The target is a TIGR04076 family protein. Its site consists of a mostly nonpolar helix face and neighbouring loops, which an 80-residue minibinder meets with its third and fourth helices.

The target sequence is: MKKVKITVMRKACYEDLISKYENPIEHACDVEEGKVYIANGWNRPENFCESAWSTISPFVLALSCGGEDIYDGWMKNKKSAMISCNDGFRPVSFLIEAIDK

The starting binder is: SLEYERNLKKLIDLVIKLFKKNGISEKDLKDAIDMARSSDSEDLKMILEHVKHLVKNGDDQIAIYILKIIAKANAERNSQ

Folding the sequences together gives this model.
Amino acid sequence: MKKVKITVMRKACYEDLISKYENPIEHACDVEEGKVYIANGWNRPENFCESAWSTISPFVLALSCGGEDIYDGWMKNKKSAMISCNDGFRPVSFLIEAIDK
Amino acid sequence: SLEYERNLKKLIDLVIKLFKKNGISEKDLKDAIDMARSSDSEDLKMILEHVKHLVKNGDDQIAIYILKIIAKANAERNSQ
């Protein structure tokens, strides 16, 4: 089973959608771009967002088990994926990479 | 071991039920069963637990897809 590196690549903010559809909130996600997590198999890394984990963990498992070429030529690196969390207003994009170890 | 054999049977039964329910080809089904039989105890347990979680939550199509991806990698290794 390979280790999987998860990198917070980008935080988006769709202000037009927020202003039109979202009620005021006290806290938005505060994860930092550039933050790196290491997953061993499908076990959620410490302090990793549970909601984001629900969307990315199937691909983390696939890559950790030696899967590659997700969505048939999608990624330049066949042992990777780009998956966002499921927040429609402020999505976070995660680069997910199998690493040899 | 008895735990390994129980988990293997559970995963194979789950894969058969999931793939046949969704009209997945016999070739893909065979590849997924072969992958399950080739998995060591730790990998087998992790795959079983995750797939059960996805199916319980209604995420059948993702479960099928990740099983196909893992099975394809296994089949390619065994063809070398």

The target helix presents Ser57, Pro58, Phe59, Leu61, Ala62 and Cys65, bordered by Met1, Trp42 and the loop from Gly66 to Asp72. Nothing here is measured in a laboratory: structures and effects alike are computed predictions. Each round mutates the parent sequence, meaning the best binder so far.

The first round introduces E49W/I66F/I69Q. Binder Glu49 has no steady partner, Ile66 rests on target Pro58 and Ala62, and binder Ile69 lies against target Gly67. Predicted affinity falls sharply, and no reliable binding arrangement emerges. Phenylalanine may crowd the target helix, but the three mutations cannot be separated.

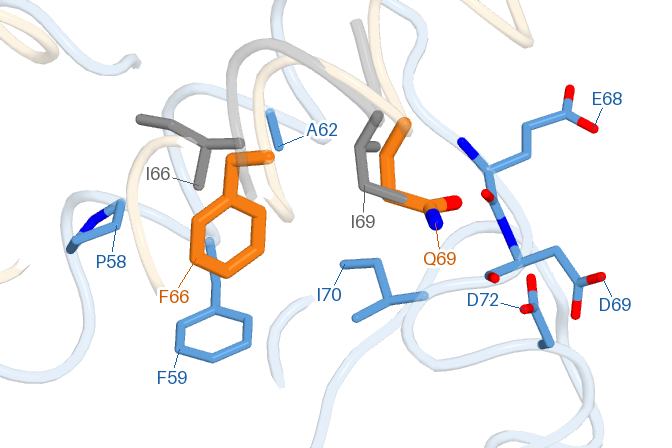
I66F and I69Q near target Pro58, Ala62 and Glu68, with old side chains in gray, new ones in orange and target residues in blue. Here and below, any dashes link polar atoms that lie close in one sampled model; the text follows the consensus of the predictions, so the two can differ.

Round two tests R77S, replacing an arginine that grazes target Cys65 and Gly66. Predicted affinity is essentially unchanged, and the parent sequence stays. The serine makes no lasting contact, suggesting that the arginine contributes little.

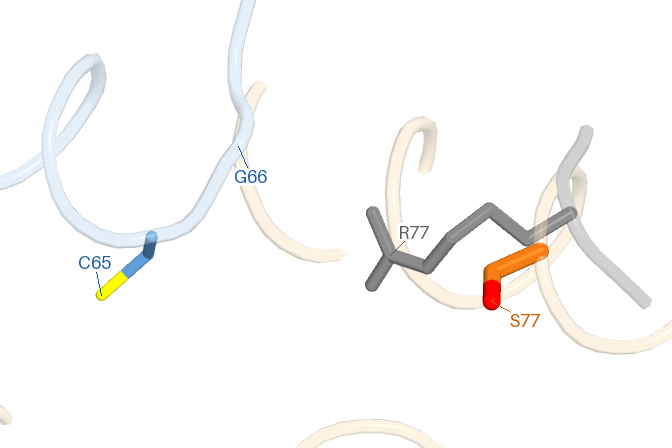
R77S beside target Cys65 and Gly66.

In round three, L54P/Y65F replaces a leucine on target Pro58 and a tyrosine that lies against target Tyr71 and hydrogen bonds to its backbone. Predicted affinity falls steeply, leaving the binder's placement uncertain. Proline may distort the third helix, and phenylalanine lacks the tyrosine hydroxyl, though neither effect is isolated.

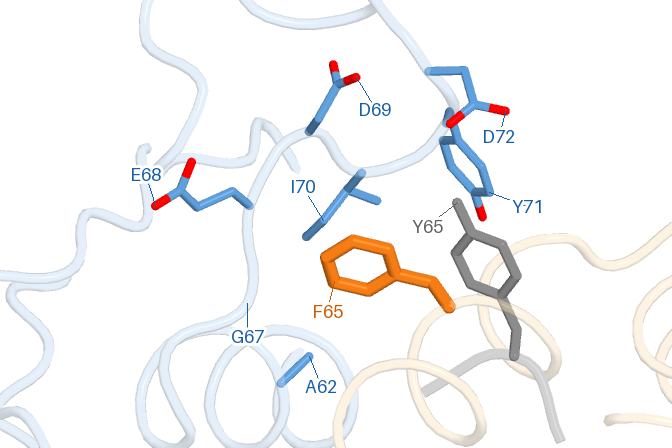
Y65F beside the target loop around Tyr71.

Round four makes M46A, shortening a methionine that contacts target Met1 and Trp42. Predicted affinity rises, and this variant becomes the parent sequence. The alanine only brushes target Met1 and Leu61, but binder Glu42 now reaches target Met1, and binder Asp43 reaches target Cys65. Removing bulk probably lets the third helix settle more closely.

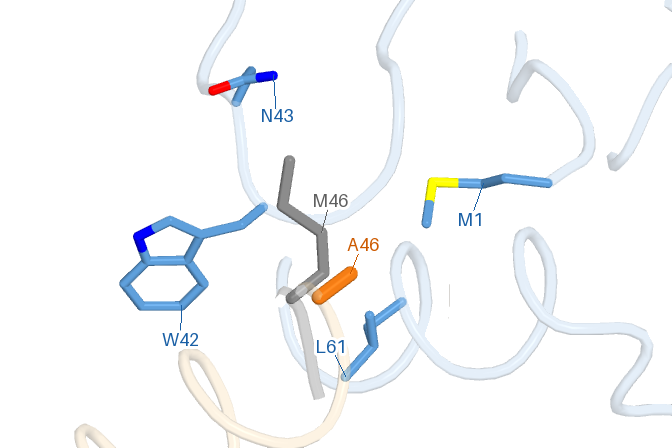
M46A among target Met1, Trp42 and Leu61.

D43A/I62V/Y65M follows in round five. The aspartate touches target Met1 and Cys65, the isoleucine target Pro58, and the tyrosine target Tyr71. Predicted affinity holds about level, so the mutations are not kept. Hydrogen bonds to the target backbone at Met1 and Tyr71 disappear, while the methionine meets target Phe59 and Tyr71, and binder Lys72 forms a salt bridge with target Asp69. Gains and losses may cancel.

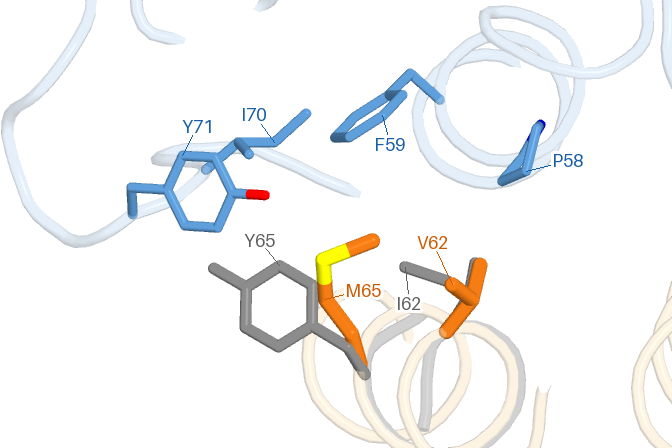
Y65M and I62V near target Pro58, Phe59 and Tyr71.

Round six combines I33L/S41A/A46G. Of these binder residues, only Ala46 reaches the target, lightly, at Met1 and Leu61. There is little change in predicted affinity, and the parent sequence stands. Glycine skims target Trp42 and Leu61 while the other two stay out of contact, so position 46 seems to need no side chain.

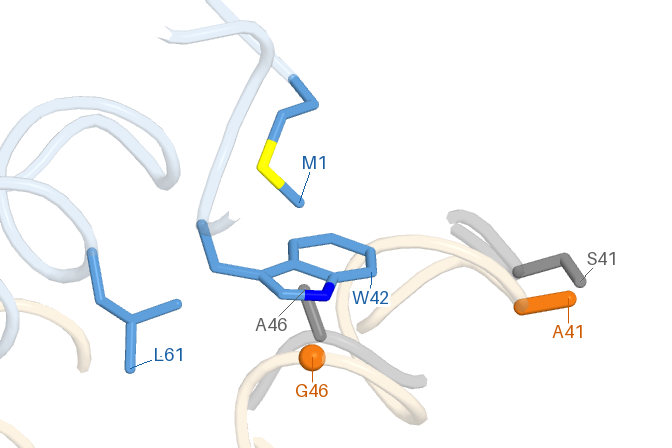
A46G and S41A with target Met1, Trp42 and Leu61.

Round seven, Y65W/I69R, alters the tyrosine on target Tyr71 and the isoleucine on target Gly67 and Ile70. Predicted affinity falls far, and the complex cannot be modelled with confidence. Both replacements are larger, and either may fit poorly against the loop.

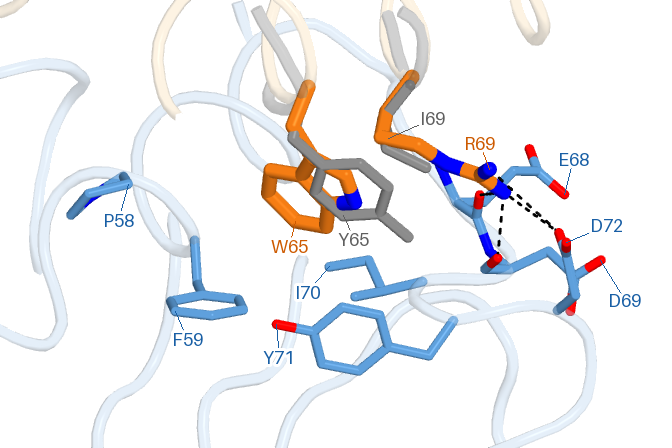
I69R and Y65W near target Glu68, Ile70 and Tyr71.

In round eight, I62Y/I66Y/I69E replaces three isoleucines that together cover target Pro58, Ala62, Gly67 and Ile70. A large fall in predicted affinity follows, with no dependable structure. The tyrosines may be too bulky, and glutamate may be repelled by the acidic target loop.

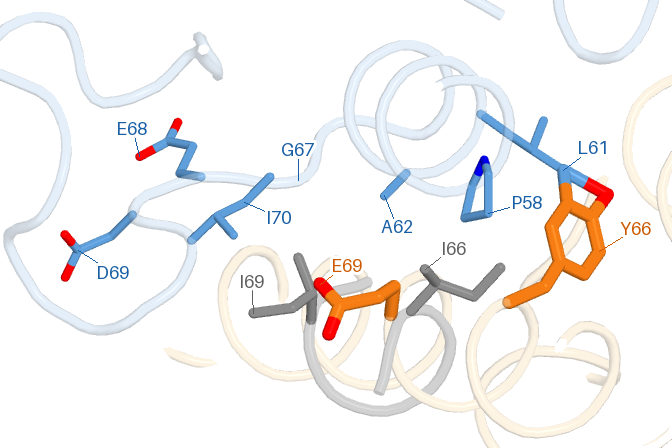
I69E and I66Y near target Pro58, Ala62 and Glu68.

Round nine makes E42Q/L54F, at residues touching target Met1 and Pro58, respectively. Predicted affinity falls heavily, and the binder has no well-defined position. Together with round three, this hints that leucine's shape suits target Pro58, although neither round changes it alone.

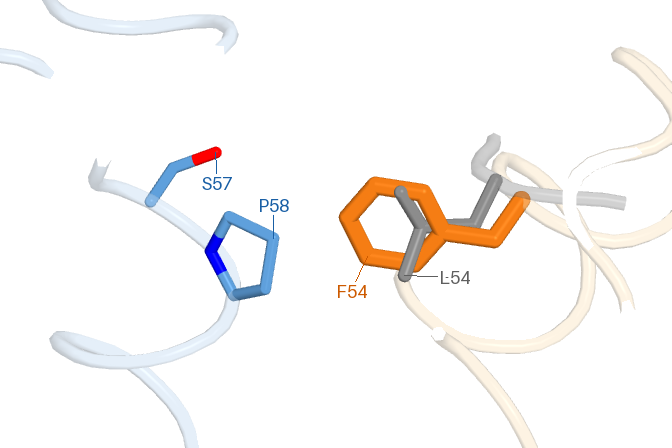
L54F beside target Ser57 and Pro58.

Round ten tests A73Q/R77A. Both original residues lightly touch target Gly66, and the alanine also skims target Gly67. Predicted affinity falls. The glutamine lies against target Gly66 and Glu68, the new alanine has no steady partner, and binder Glu76 is no longer near target Glu68. These contacts do not explain the loss, though the tolerance of R77S points toward the glutamine.

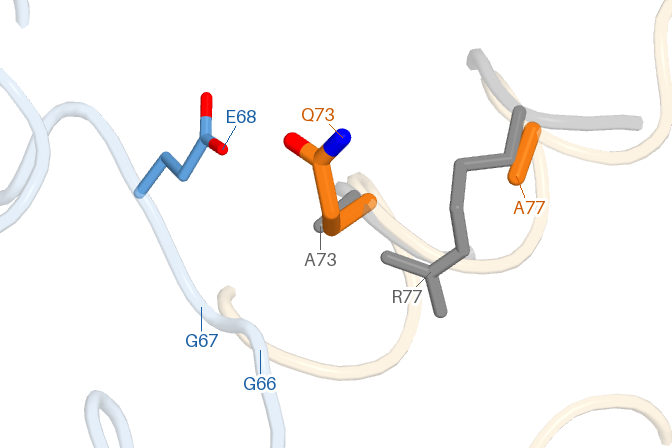
A73Q and R77A along target Gly66, Gly67 and Glu68.

With I62R/Y65F/I66Y, round eleven changes residues that cover target Pro58, Tyr71 and Ala62. Predicted affinity falls greatly, and no trustworthy contacts can be read. Every aromatic tried at binder position 66 accompanies such a loss, which suggests limited room there without proving it.

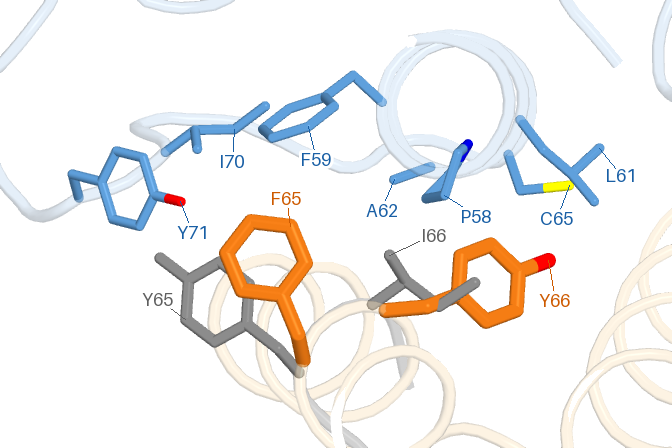
I66Y and Y65F near target Pro58, Ala62 and Tyr71.

Round twelve introduces H50Y/I66T/R77K. The histidine sits among target Trp42, Ser57, Pro58 and Leu61, hydrogen bonding to the serine; the isoleucine covers target Pro58 and Ala62, and the arginine grazes target Gly66. The fall in predicted affinity is severe, and the binding mode is unresolved. Disturbing the histidine's niche or the isoleucine's nonpolar contact seems a likelier cause than the peripheral lysine.

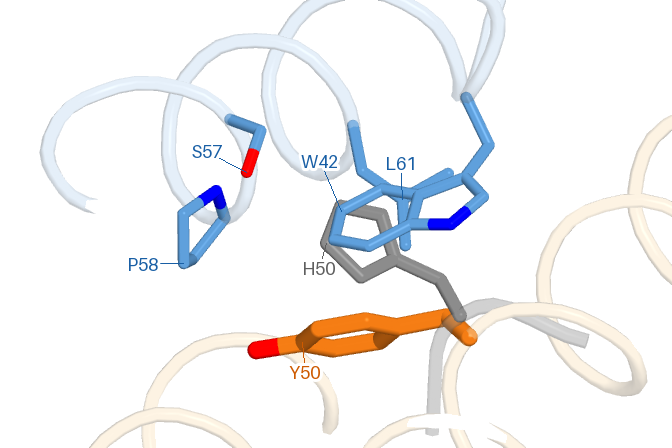
H50Y among target Trp42, Ser57, Pro58 and Leu61.

Round thirteen, A46M/I62Q, replaces the alanine near target Met1 and Leu61 and an isoleucine on target Pro58. Predicted affinity falls. Glutamine keeps the proline contact and methionine reaches target Met1, Gly41 and Trp42, but the contacts gained in round four vanish. This fits bulk holding the third helix away, though glutamine may contribute.

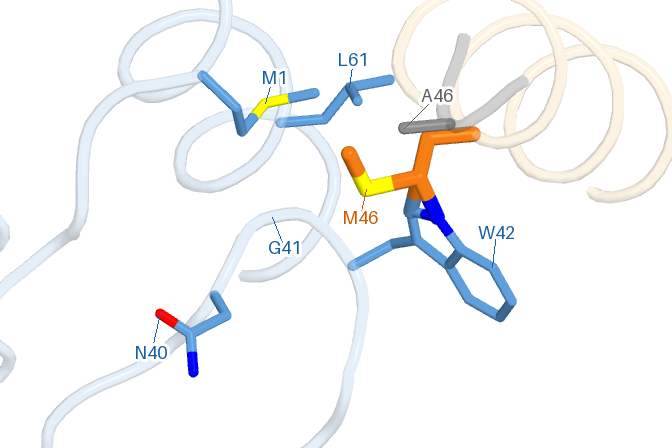
A46M beside target Met1, Gly41 and Trp42.

Round fourteen makes the single mutation I70T, where the binder's isoleucine rests on target Ala62 and Cys65. Predicted affinity falls sharply, and no convincing complex remains. Threonine is also branched but is smaller and polar, so this patch appears to need hydrophobic cover.

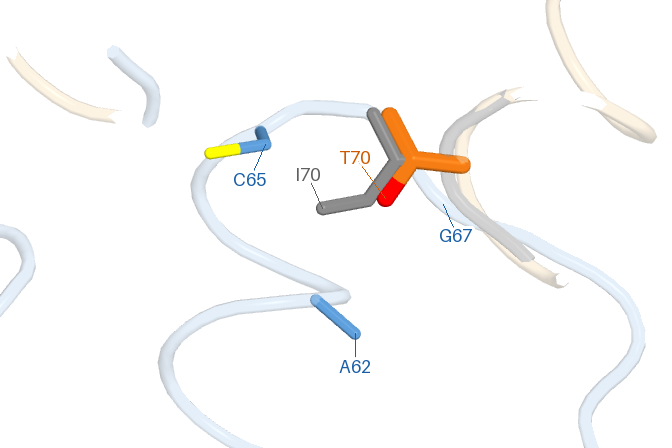
I70T facing target Ala62, Cys65 and Gly67.

In round fifteen, A46L enlarges the alanine that brushes target Met1 and Leu61. The result is a fall in predicted affinity. Leucine contacts target Met1 and binder Lys72 pairs with target Asp69, but binder Asp43 loses target Cys65. As with methionine, a larger side chain probably hinders close approach.

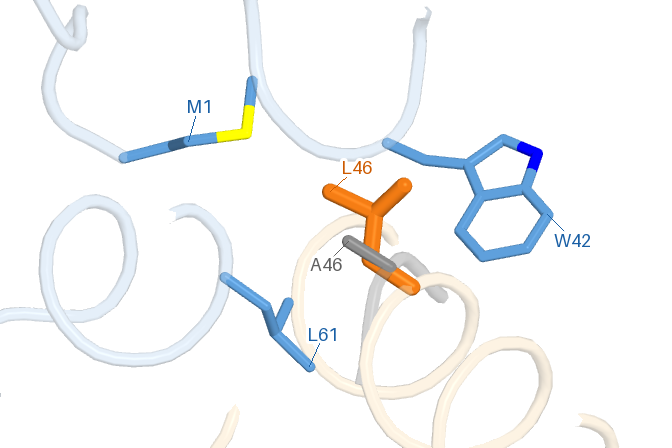
A46L among target Met1, Trp42 and Leu61.

Round sixteen tests D43N/I69M. The aspartate touches target Met1 and Cys65, hydrogen bonding to the former's backbone, and the isoleucine meets target Gly67 and Ile70. Predicted affinity falls a long way. Without a reliable structure, the cost of these fairly conservative mutations is unexplained.

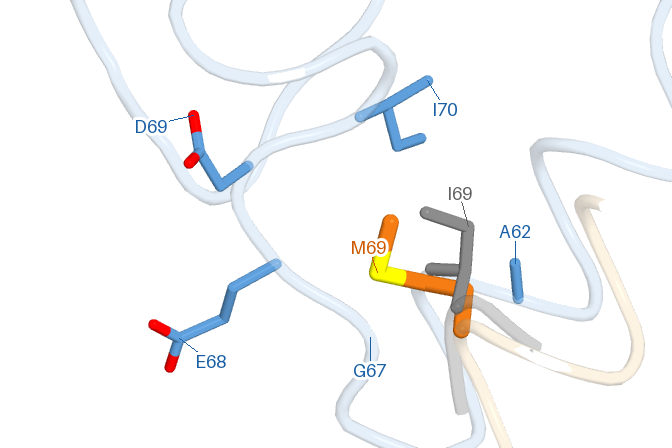
I69M beside target Gly67, Glu68 and Ile70.

Round seventeen, D43E/E76K, changes that same aspartate and a glutamate lying near the like charge of target Glu68. Predicted affinity rises greatly, giving a new parent sequence. Binder Glu43 keeps target Met1 and Cys65 without the hydrogen bond, and binder Lys76 forms a salt bridge with target Glu68. Turning repulsion into attraction is a plausible reason, but neither mutation is tested alone.

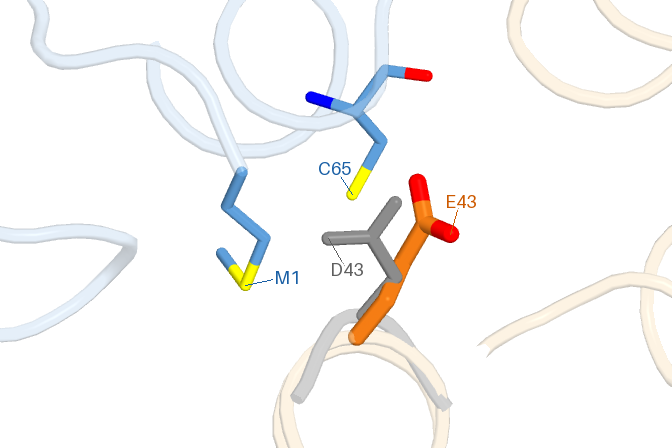
D43E beside target Met1 and Cys65.

Round eighteen makes A46G/I69A/A73G. Binder Ala46 now rests on target Met1 and Trp42, binder Ile69 contacts target Gly67 and Ile70, and binder Ala73 skims target Gly66 and Gly67. Predicted affinity rises, and all three mutations are carried forward. The glycines touch only lightly, while binder Ala69 retains target Ile70 and forms a backbone-to-backbone hydrogen bond with target Glu68. Binder Lys68 makes a salt bridge with target Asp72, and binder Lys72 hydrogen bonds to the backbone of target Asp69. Smaller side chains may together let the loop approach, outweighing the loss of binder Ile62's contact and binder Tyr65's hydrogen bond.

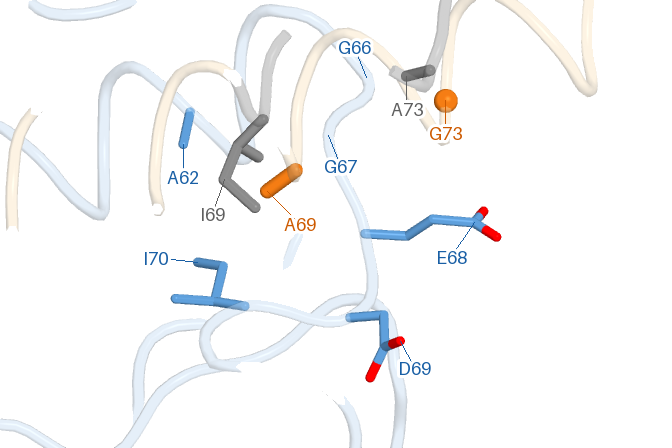
I69A and A73G along the target loop from Gly66 to Ile70.

Round nineteen tests E42L at a glutamate lying on target Met1. Predicted affinity scarcely moves, and the mutation is not retained. Leucine makes the same contact, suggesting that charge matters little here.

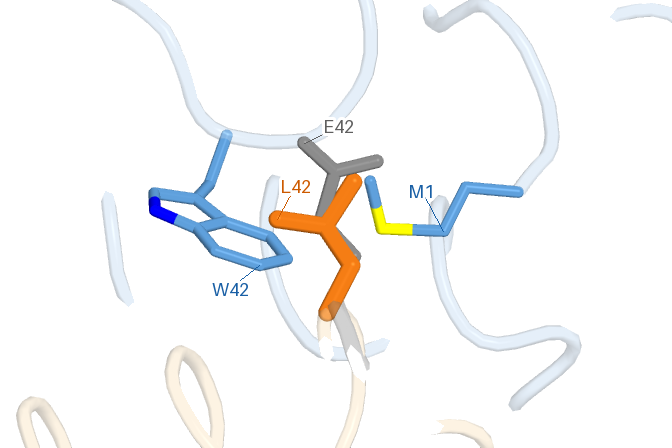
E42L near target Met1 and Trp42.

The best design carries D43E/M46G/I69A/A73G/E76K, with a confidently modelled interface and a predicted affinity far above that of the start.

Its sequence is: SLEYERNLKKLIDLVIKLFKKNGISEKDLKDAIDMARSSDSEELKGILEHVKHLVKNGDDQIAIYILKAIAKGNAKRNSQ

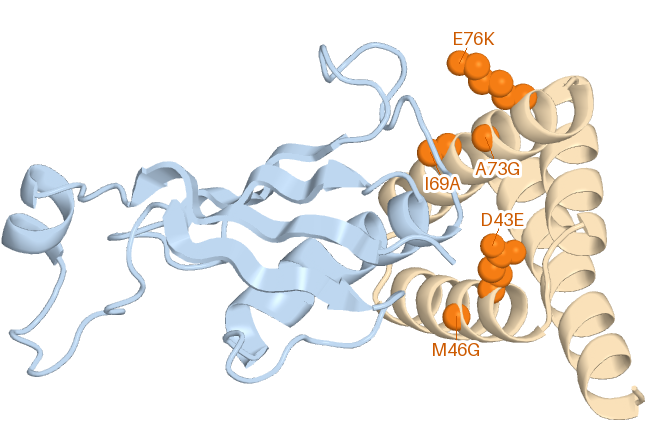
The whole final complex, with the target in pale blue, the binder in pale orange and side chains that differ from the start as orange spheres.

Against this target, the predictions favor medium-sized aliphatic side chains over target Pro58, Ala62 and Cys65, supplied by binder Ile47, Leu54, Ile66 and Ile70. The evidence is most direct for binder Ile70, whereas Ile47 is untested. Binder His50 and Tyr65 flank this core, against target Trp42 and Tyr71 respectively, and binder Glu43 meets target Met1 and Cys65.

Around the core, the predictions favor alanine or glycine at binder position 46 and, in combination, small residues at 69 and 73. They also favor positive charge facing the acidic loop, with binder Lys68, Lys72 and Lys76 pairing with target Asp72, Asp69 and Glu68. In the binder, they argue against bulk at 46 and a small polar residue at 70 and, less certainly because the mutations come in groups, against aromatics at 66, replacing His50 or Leu54, and negative charge beside the target loop.